The starting design was a 121-residue nanobody (VHH) modelled against a peptidyl-prolyl cis-trans isomerase.

Target sequence: MSKTKMPSVQGTKGSKPTLTFPGTEAPEGLHVQLLDAGTGPEVKAGDTISTHYLGQSWDGAVFDNSYDRGRPLSFRVGVGEVIRGWDDGLVGQRVGSRVLLSIPAELGYGDHGVPQAGIKGGATLVFVTEILGIA

Starting nanobody: DVQLVESGGGLVQPGGSLRLSCAASGFTRGMNEMGWFRQAPGKEREFIGAIIFFLGVTYYEVSEKGRFTISRDNSKNTLYLQMNSLRPEDTAVYYCAAWRKDVDNESSQYWGQGTLVTVSS

Co-folded model of the target and the binder:
């Protein structure tokens, strides 16, 4: 039985999810939970992948999501183009997967955060990330 | 409220370059993304690329093959689109767009009025 208390995720793959947190205390370290397994090719470091995502601080606010924009985010994974928690959590996943990530500040935005986006310094961030394809 | 004003459009010869600007004003916190679209006559609006500000990620529609570069000047709240090796097929009205998280935790989409780019001999 896992002692890690990850948020539960509501909503079907392809749609904007919502998150229900078990409390205000985030787990330590990077946690990666496969919500829906994809059947496509495995993502490798250096791939350009297309994703939908929702990002939410452990202490409450959704700070961004691609579903409302109606357009996926594309980026090169595993090479430091995004925060390390994404690189570490997404390399090795298959196209078509939906993945829940809990990213500690060390692998995200550190002690400074992104105050303009409502991300406090030291925040643990939760992402639901859906891998749509490899370019 | 947020306003986006594009500029820099005009007539350019094939093979030429053009730099478009999008000035954002009425800015409040929570504007996390800006990008460029275009719409050619009789066509649907087409995504070109965007910057997600706090991630520092710039991404593009795959079909552009690196001819277009998006950048911004944080000190002026201005987004740029550098277009190189222009072709007649690039003729379109170019739109700046922005996404902001509103007070109800939903994202709002904002559009400029567009700037016309014409690529012809």

All structures and outcomes were computed, with variants ranked by a score of the predicted interface and none by experiment. Numbering is sequential along each chain and follows no antibody scheme.

In the nanobody's CDR2, Phe54 lay against target Phe63, Asp64, Tyr109 and Ile119, while Ile52 and Tyr59 rested on target Leu73. Two target arginines formed a second patch. Arg69 made a salt bridge with binder Glu33, Arg71 met framework Phe47 and hydrogen-bonded to Tyr59, and CDR3 Trp99 touched both. Binder Gly30 and Lys101 hydrogen-bonded to the backbones of target Gln116 and Val62, respectively. This design was the first baseline.

Trial 1 put leucine in place of Phe54 and scored below the baseline. The CDR2 ring had lain among target Phe63, Asp64, Tyr109 and Ile119, and without it the nanobody could not be placed reliably. A smaller, branched side chain probably matched this partly aromatic pocket less well.

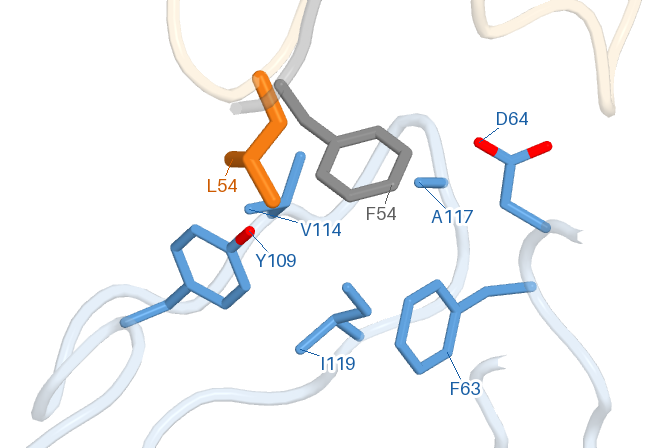
Leucine (orange) in place of Phe54 (gray), overlaid on the baseline pose, with target residues including Phe63, Tyr109 and Ile119 in blue. Only one of the repeated predictions is pictured each time, with dashes for its possible hydrogen bonds; only those that persist from model to model count as bonds in the text.

In trial 2, isoleucine in place of Asn105 ranked worse. This CDR3 asparagine had only grazed target Val62, yet the variant's pose was uncertain. The contacts did not explain the result, although a β-branched residue may have constrained the loop.

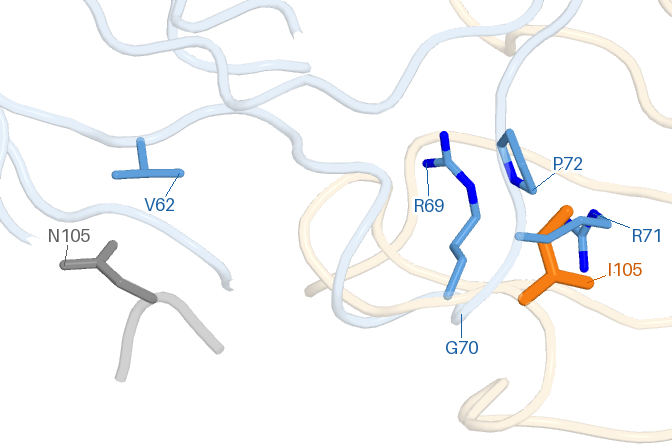
Isoleucine in place of Asn105, overlaid on the baseline pose near target Val62, Arg69 and Arg71.

Methionine in place of Phe54, in trial 3, was inferior by the score. No dependable pose emerged to replace the ring's packing around target Phe63 and Tyr109. Together with the leucine result, this suggested that hydrophobicity alone was insufficient here.

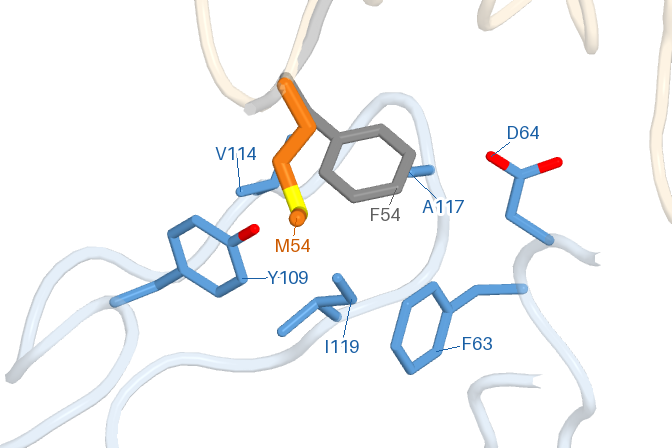
Methionine in place of Phe54, overlaid on the baseline pose among target Phe63, Tyr109 and Ile119.

Trial 4 combined tyrosine in place of Arg29 with tryptophan in place of Tyr59, and the predicted effect was negative. Arg29, in CDR1, had skimmed target Pro115, Gln116 and Gly118, whereas Tyr59 had hydrogen-bonded to target Arg71. The pose became uncertain, perhaps through loss of the hydroxyl at 59, but neither substitution was tested alone.

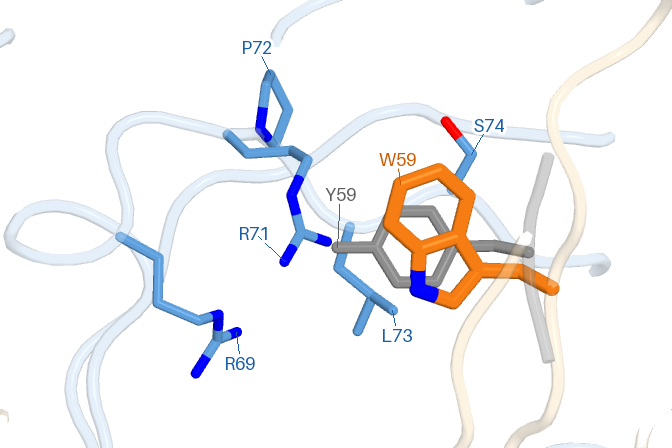
Tryptophan in place of Tyr59, with target Arg71, Leu73 and Ser74.

Trial 5, with histidine in place of Tyr59 and proline in place of Ser107, ranked worse. The model found no convincing placement. Histidine may have been too short to span target Arg71 and Leu73, or proline may have distorted CDR3 where serine had brushed target Asp68.

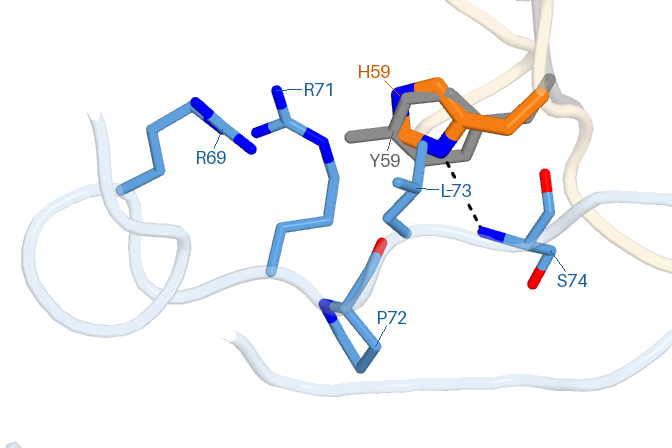
Histidine in place of Tyr59, with target Arg71, Leu73 and Ser74.

In trial 6, phenylalanine in place of Asn32 and glutamate in place of Trp99 together scored below the baseline. Asn32, in CDR1, had scarcely reached target Phe63, while Trp99 had lain against target Arg69 and Arg71. Despite glutamate's complementary charge, no reliable pose resulted, and either substitution could have been responsible.

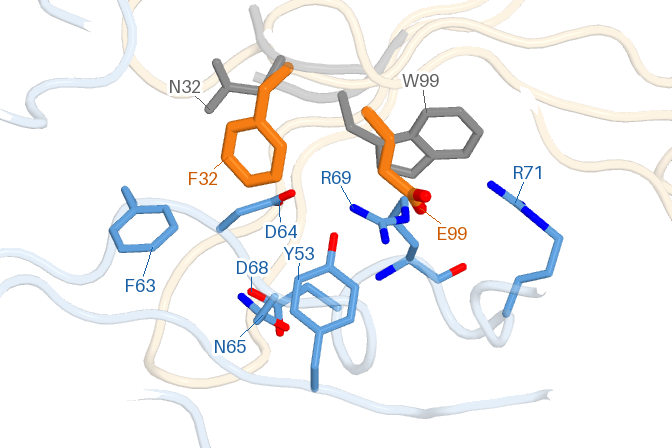
Phenylalanine in place of Asn32 and glutamate in place of Trp99, overlaid on the baseline pose near target Phe63, Arg69 and Arg71.

Glycine in place of Leu55 had a negative predicted effect in trial 7. The leucine had made only marginal contact with target Leu73, Glu81 and Tyr109, but its removal left the pose unresolved. Glycine may have loosened the CDR2 turn carrying Phe54.

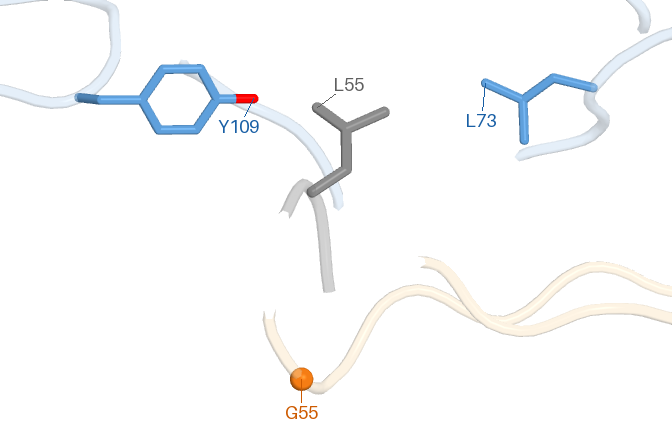
Glycine in place of Leu55, overlaid on the baseline pose near target Leu73 and Tyr109.

Trial 8 put aspartate in place of Trp99 and was inferior by the score. The complex could no longer be modelled with confidence. Arginines often lie flat against aromatic rings, and a short acid apparently could not replace the surface that tryptophan offered target Arg69 and Arg71.

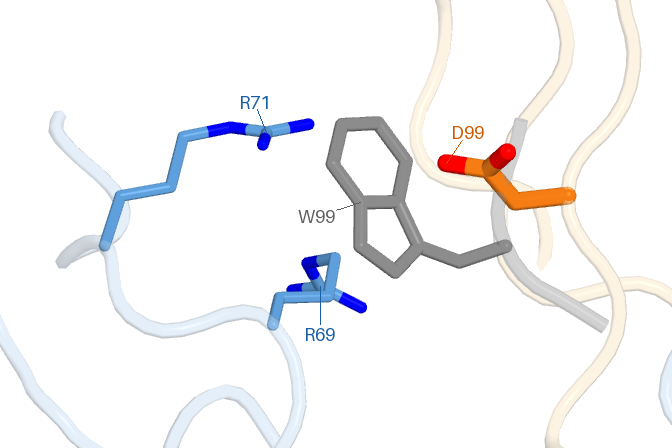
Aspartate in place of Trp99, with target Arg69 and Arg71.

Trial 9 paired aspartate in place of Glu33 with glycine in place of Val57 and ranked worse. Glu33 had formed the salt bridge to target Arg69, and Val57 had lightly touched target Leu73 to Phe75, Glu81 and Val82. A shorter acid or a more flexible CDR2 could each account for the uncertain pose that followed.

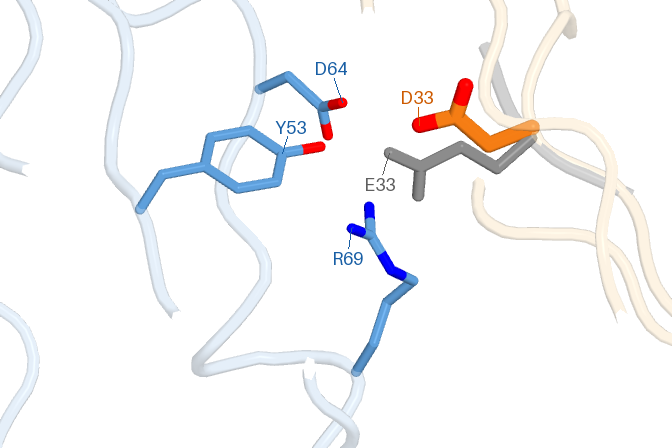
Aspartate in place of Glu33, overlaid on the baseline pose near target Tyr53, Asp64 and Arg69.

With leucine in place of Trp99, trial 10 scored below the baseline. Like the acids, leucine gave no trustworthy pose, which suggested that target Arg69 and Arg71 favored a broad ring over either a negative charge or aliphatic bulk.

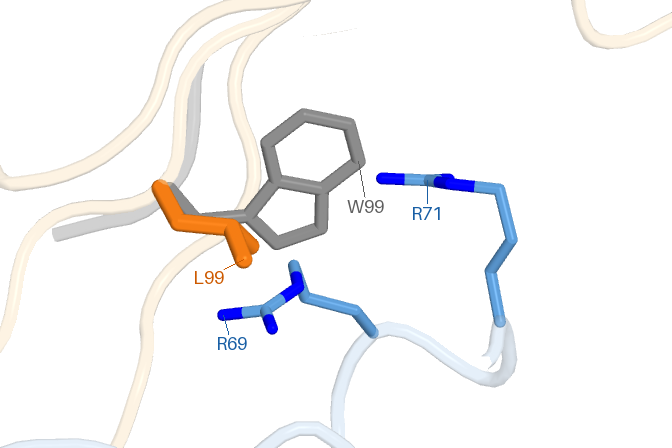
Leucine in place of Trp99, overlaid on the baseline pose near target Arg69 and Arg71.

In trial 11, glycine in place of Asn105 ranked better and was carried forward as the new baseline. Both residues merely grazed target Val62, so that contact offered no explanation. Given the isoleucine result, CDR3 may have benefited from less bulk or more backbone freedom here.

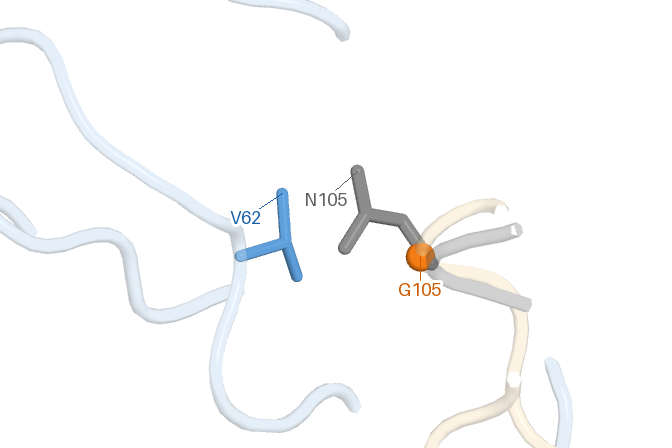
Glycine in place of Asn105, with target Val62.

Trial 12 combined leucine in place of Ile52 with glutamate in place of Trp99 and scored far below the baseline. The original residues had rested on target Leu73 and the arginine pair, respectively, and the variant had no reliable placement. This agreed with the earlier losses at 99, leaving the effect of Leu52 unknown.

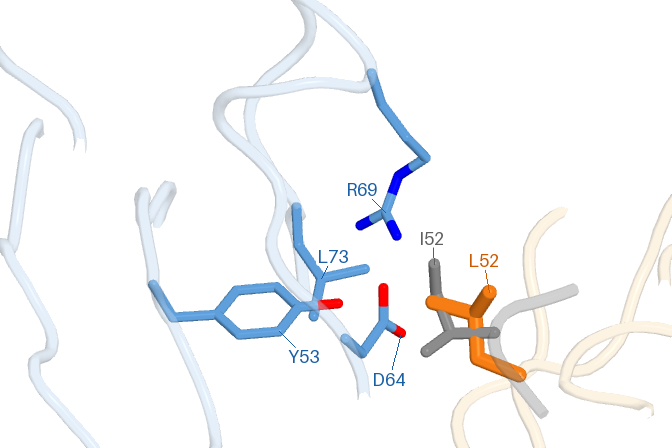
Leucine in place of Ile52, with target Tyr53, Arg69 and Leu73.

Isoleucine in place of Lys101, in trial 13, was superior by the score and joined Gly105 in the baseline. Lysine had lain against target Val62 and Phe63, and isoleucine extended that contact to Asp64. The backbone of binder Gly105 gained hydrogen bonds to target Lys16 and Asn65, while binder Asn32 switched its hydrogen bond from the target's Phe63 backbone to Asp64. A compact hydrophobic residue plausibly seated CDR3 more closely on this strand.

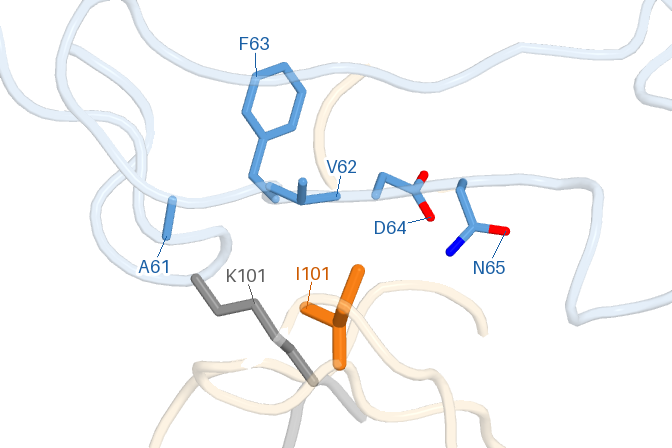
Isoleucine in place of Lys101, with target Val62, Phe63 and Asp64.

In trial 14, tyrosine in place of Glu33 and leucine in place of Ile101 had a strongly negative predicted effect. In the baseline, Glu33 formed salt bridges with both target Arg69 and Arg71, and Ile101 covered target Val62 to Asp64. Losing the charge was a plausible cause of the unresolved pose, although leucine's different branching may have contributed.

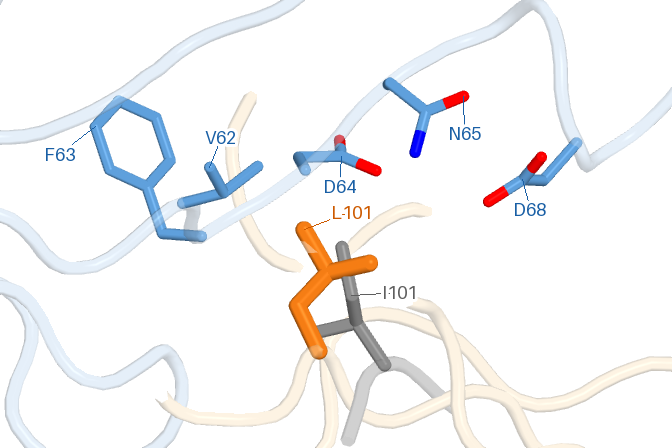
Leucine in place of Ile101, with target Val62, Phe63 and Asp64.

Trial 15, with serine in place of Phe54 and phenylalanine in place of Leu55, ranked worse. Serine kept the contact with target Phe63 and a backbone hydrogen bond to Tyr109, and it hydrogen-bonded to Asp64, but lost the ring's packing against target residues including Tyr53, Ile119 and Phe127. Phe55 retained leucine's contacts with target Val82 and Trp86 and added Tyr53, Leu73, Ile83 and Phe127, plus a backbone hydrogen bond to Tyr109. The new ring apparently did not compensate for the old one, though their effects were not separated.

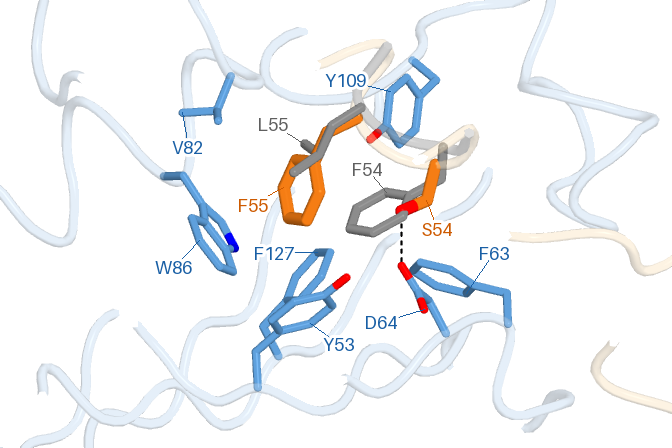
Serine in place of Phe54 and phenylalanine in place of Leu55, with target Phe63, Trp86, Tyr109 and Phe127.

Tyrosine in place of Ile101 scored below the baseline in trial 16. It retained target Phe63 and Asp64 and hydrogen-bonded to the Asn65 backbone, but gave up Val62. Binder Gly105 lost its bond to target Asn65, binder Glu106 lost a salt bridge to target Lys16, and binder Asn32 reverted to its earlier partner. The larger side chain may have displaced CDR3.

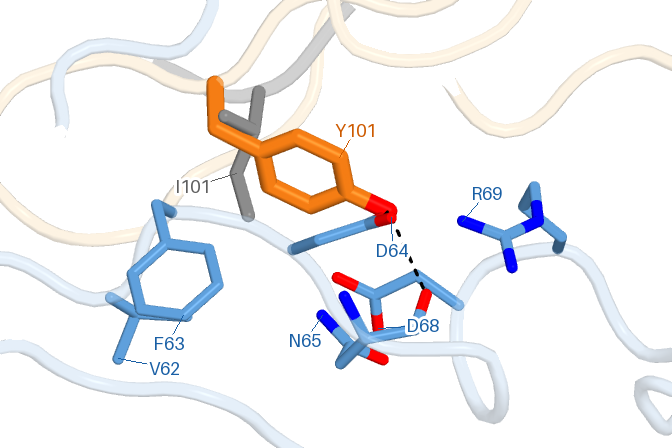
Tyrosine in place of Ile101, with target Val62, Phe63, Asp64 and Asn65.

Trial 17 put valine in place of Phe53 and aspartate in place of Glu106; the predicted effect was positive, and both were carried forward. In CDR2, Phe53 had lacked a consistent partner, whereas valine met target Gln116, and binder Tyr59 gained packing against target Arg71. In CDR3, Asp106 kept the salt bridge to target Lys16 and remained near the like-charged target Asp68. The new contacts lay in CDR2, but neither substitution could be credited alone.

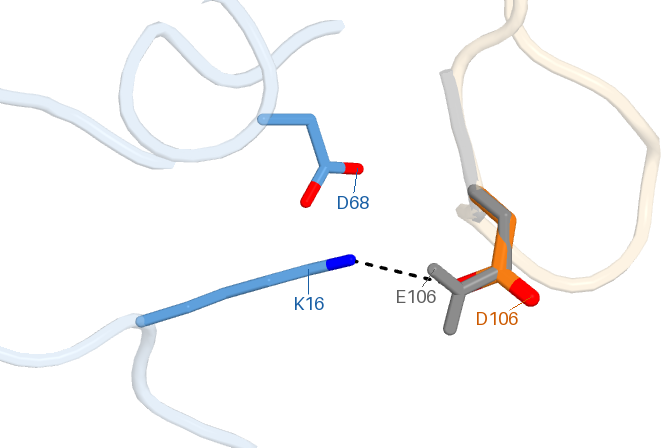
Aspartate in place of Glu106, with target Lys16 and Asp68.

In trial 18, proline in place of Asn32 ranked far worse. Asparagine had rested against target Asp64, and the variant could not be positioned with confidence. Proline restricts the backbone and lacks an amide hydrogen, so it may have distorted CDR1 beside Glu33.

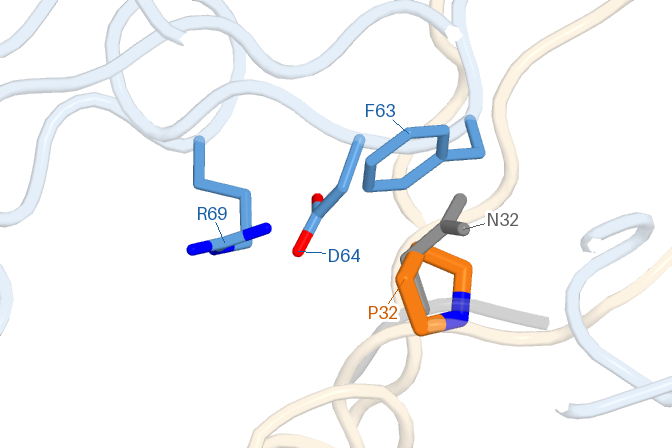
Proline in place of Asn32, with target Phe63, Asp64 and Arg69.

The best design was that of trial 17, carrying Val53, Ile101, Gly105 and Asp106. It ranked far better than the start, and its interface was predicted with moderate confidence.

Final nanobody: DVQLVESGGGLVQPGGSLRLSCAASGFTRGMNEMGWFRQAPGKEREFIGAIIVFLGVTYYEVSEKGRFTISRDNSKNTLYLQMNSLRPEDTAVYYCAAWRIDVDGDSSQYWGQGTLVTVSS

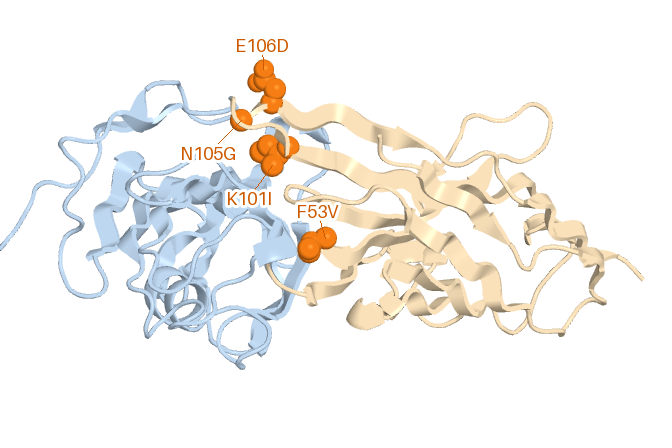
The final complex, with the target pale blue, the nanobody pale orange and side chains that differ from the start as orange spheres.

Overall, the predictions favored an aromatic ring at binder position 54, in the target pocket lined by Tyr53, Phe63, Trp86, Tyr109, Ile119 and Phe127, with leucine beside it at 55. Around target Arg69, Arg71 and Leu73, they favored tryptophan at 99 and retention of Glu33, Ile52 and Tyr59, although those three were altered only in double substitutions. Along target Val62 to Asp64, isoleucine at 101 was preferred to lysine or tyrosine, with glycine at 105 nearby. Val53 against target Gln116 and Asp106 against target Lys16 were favored as a pair. The predictions argued against aliphatic replacements at 54 or 99, acids at 99, glycine at 55, isoleucine at 105 and proline at 32.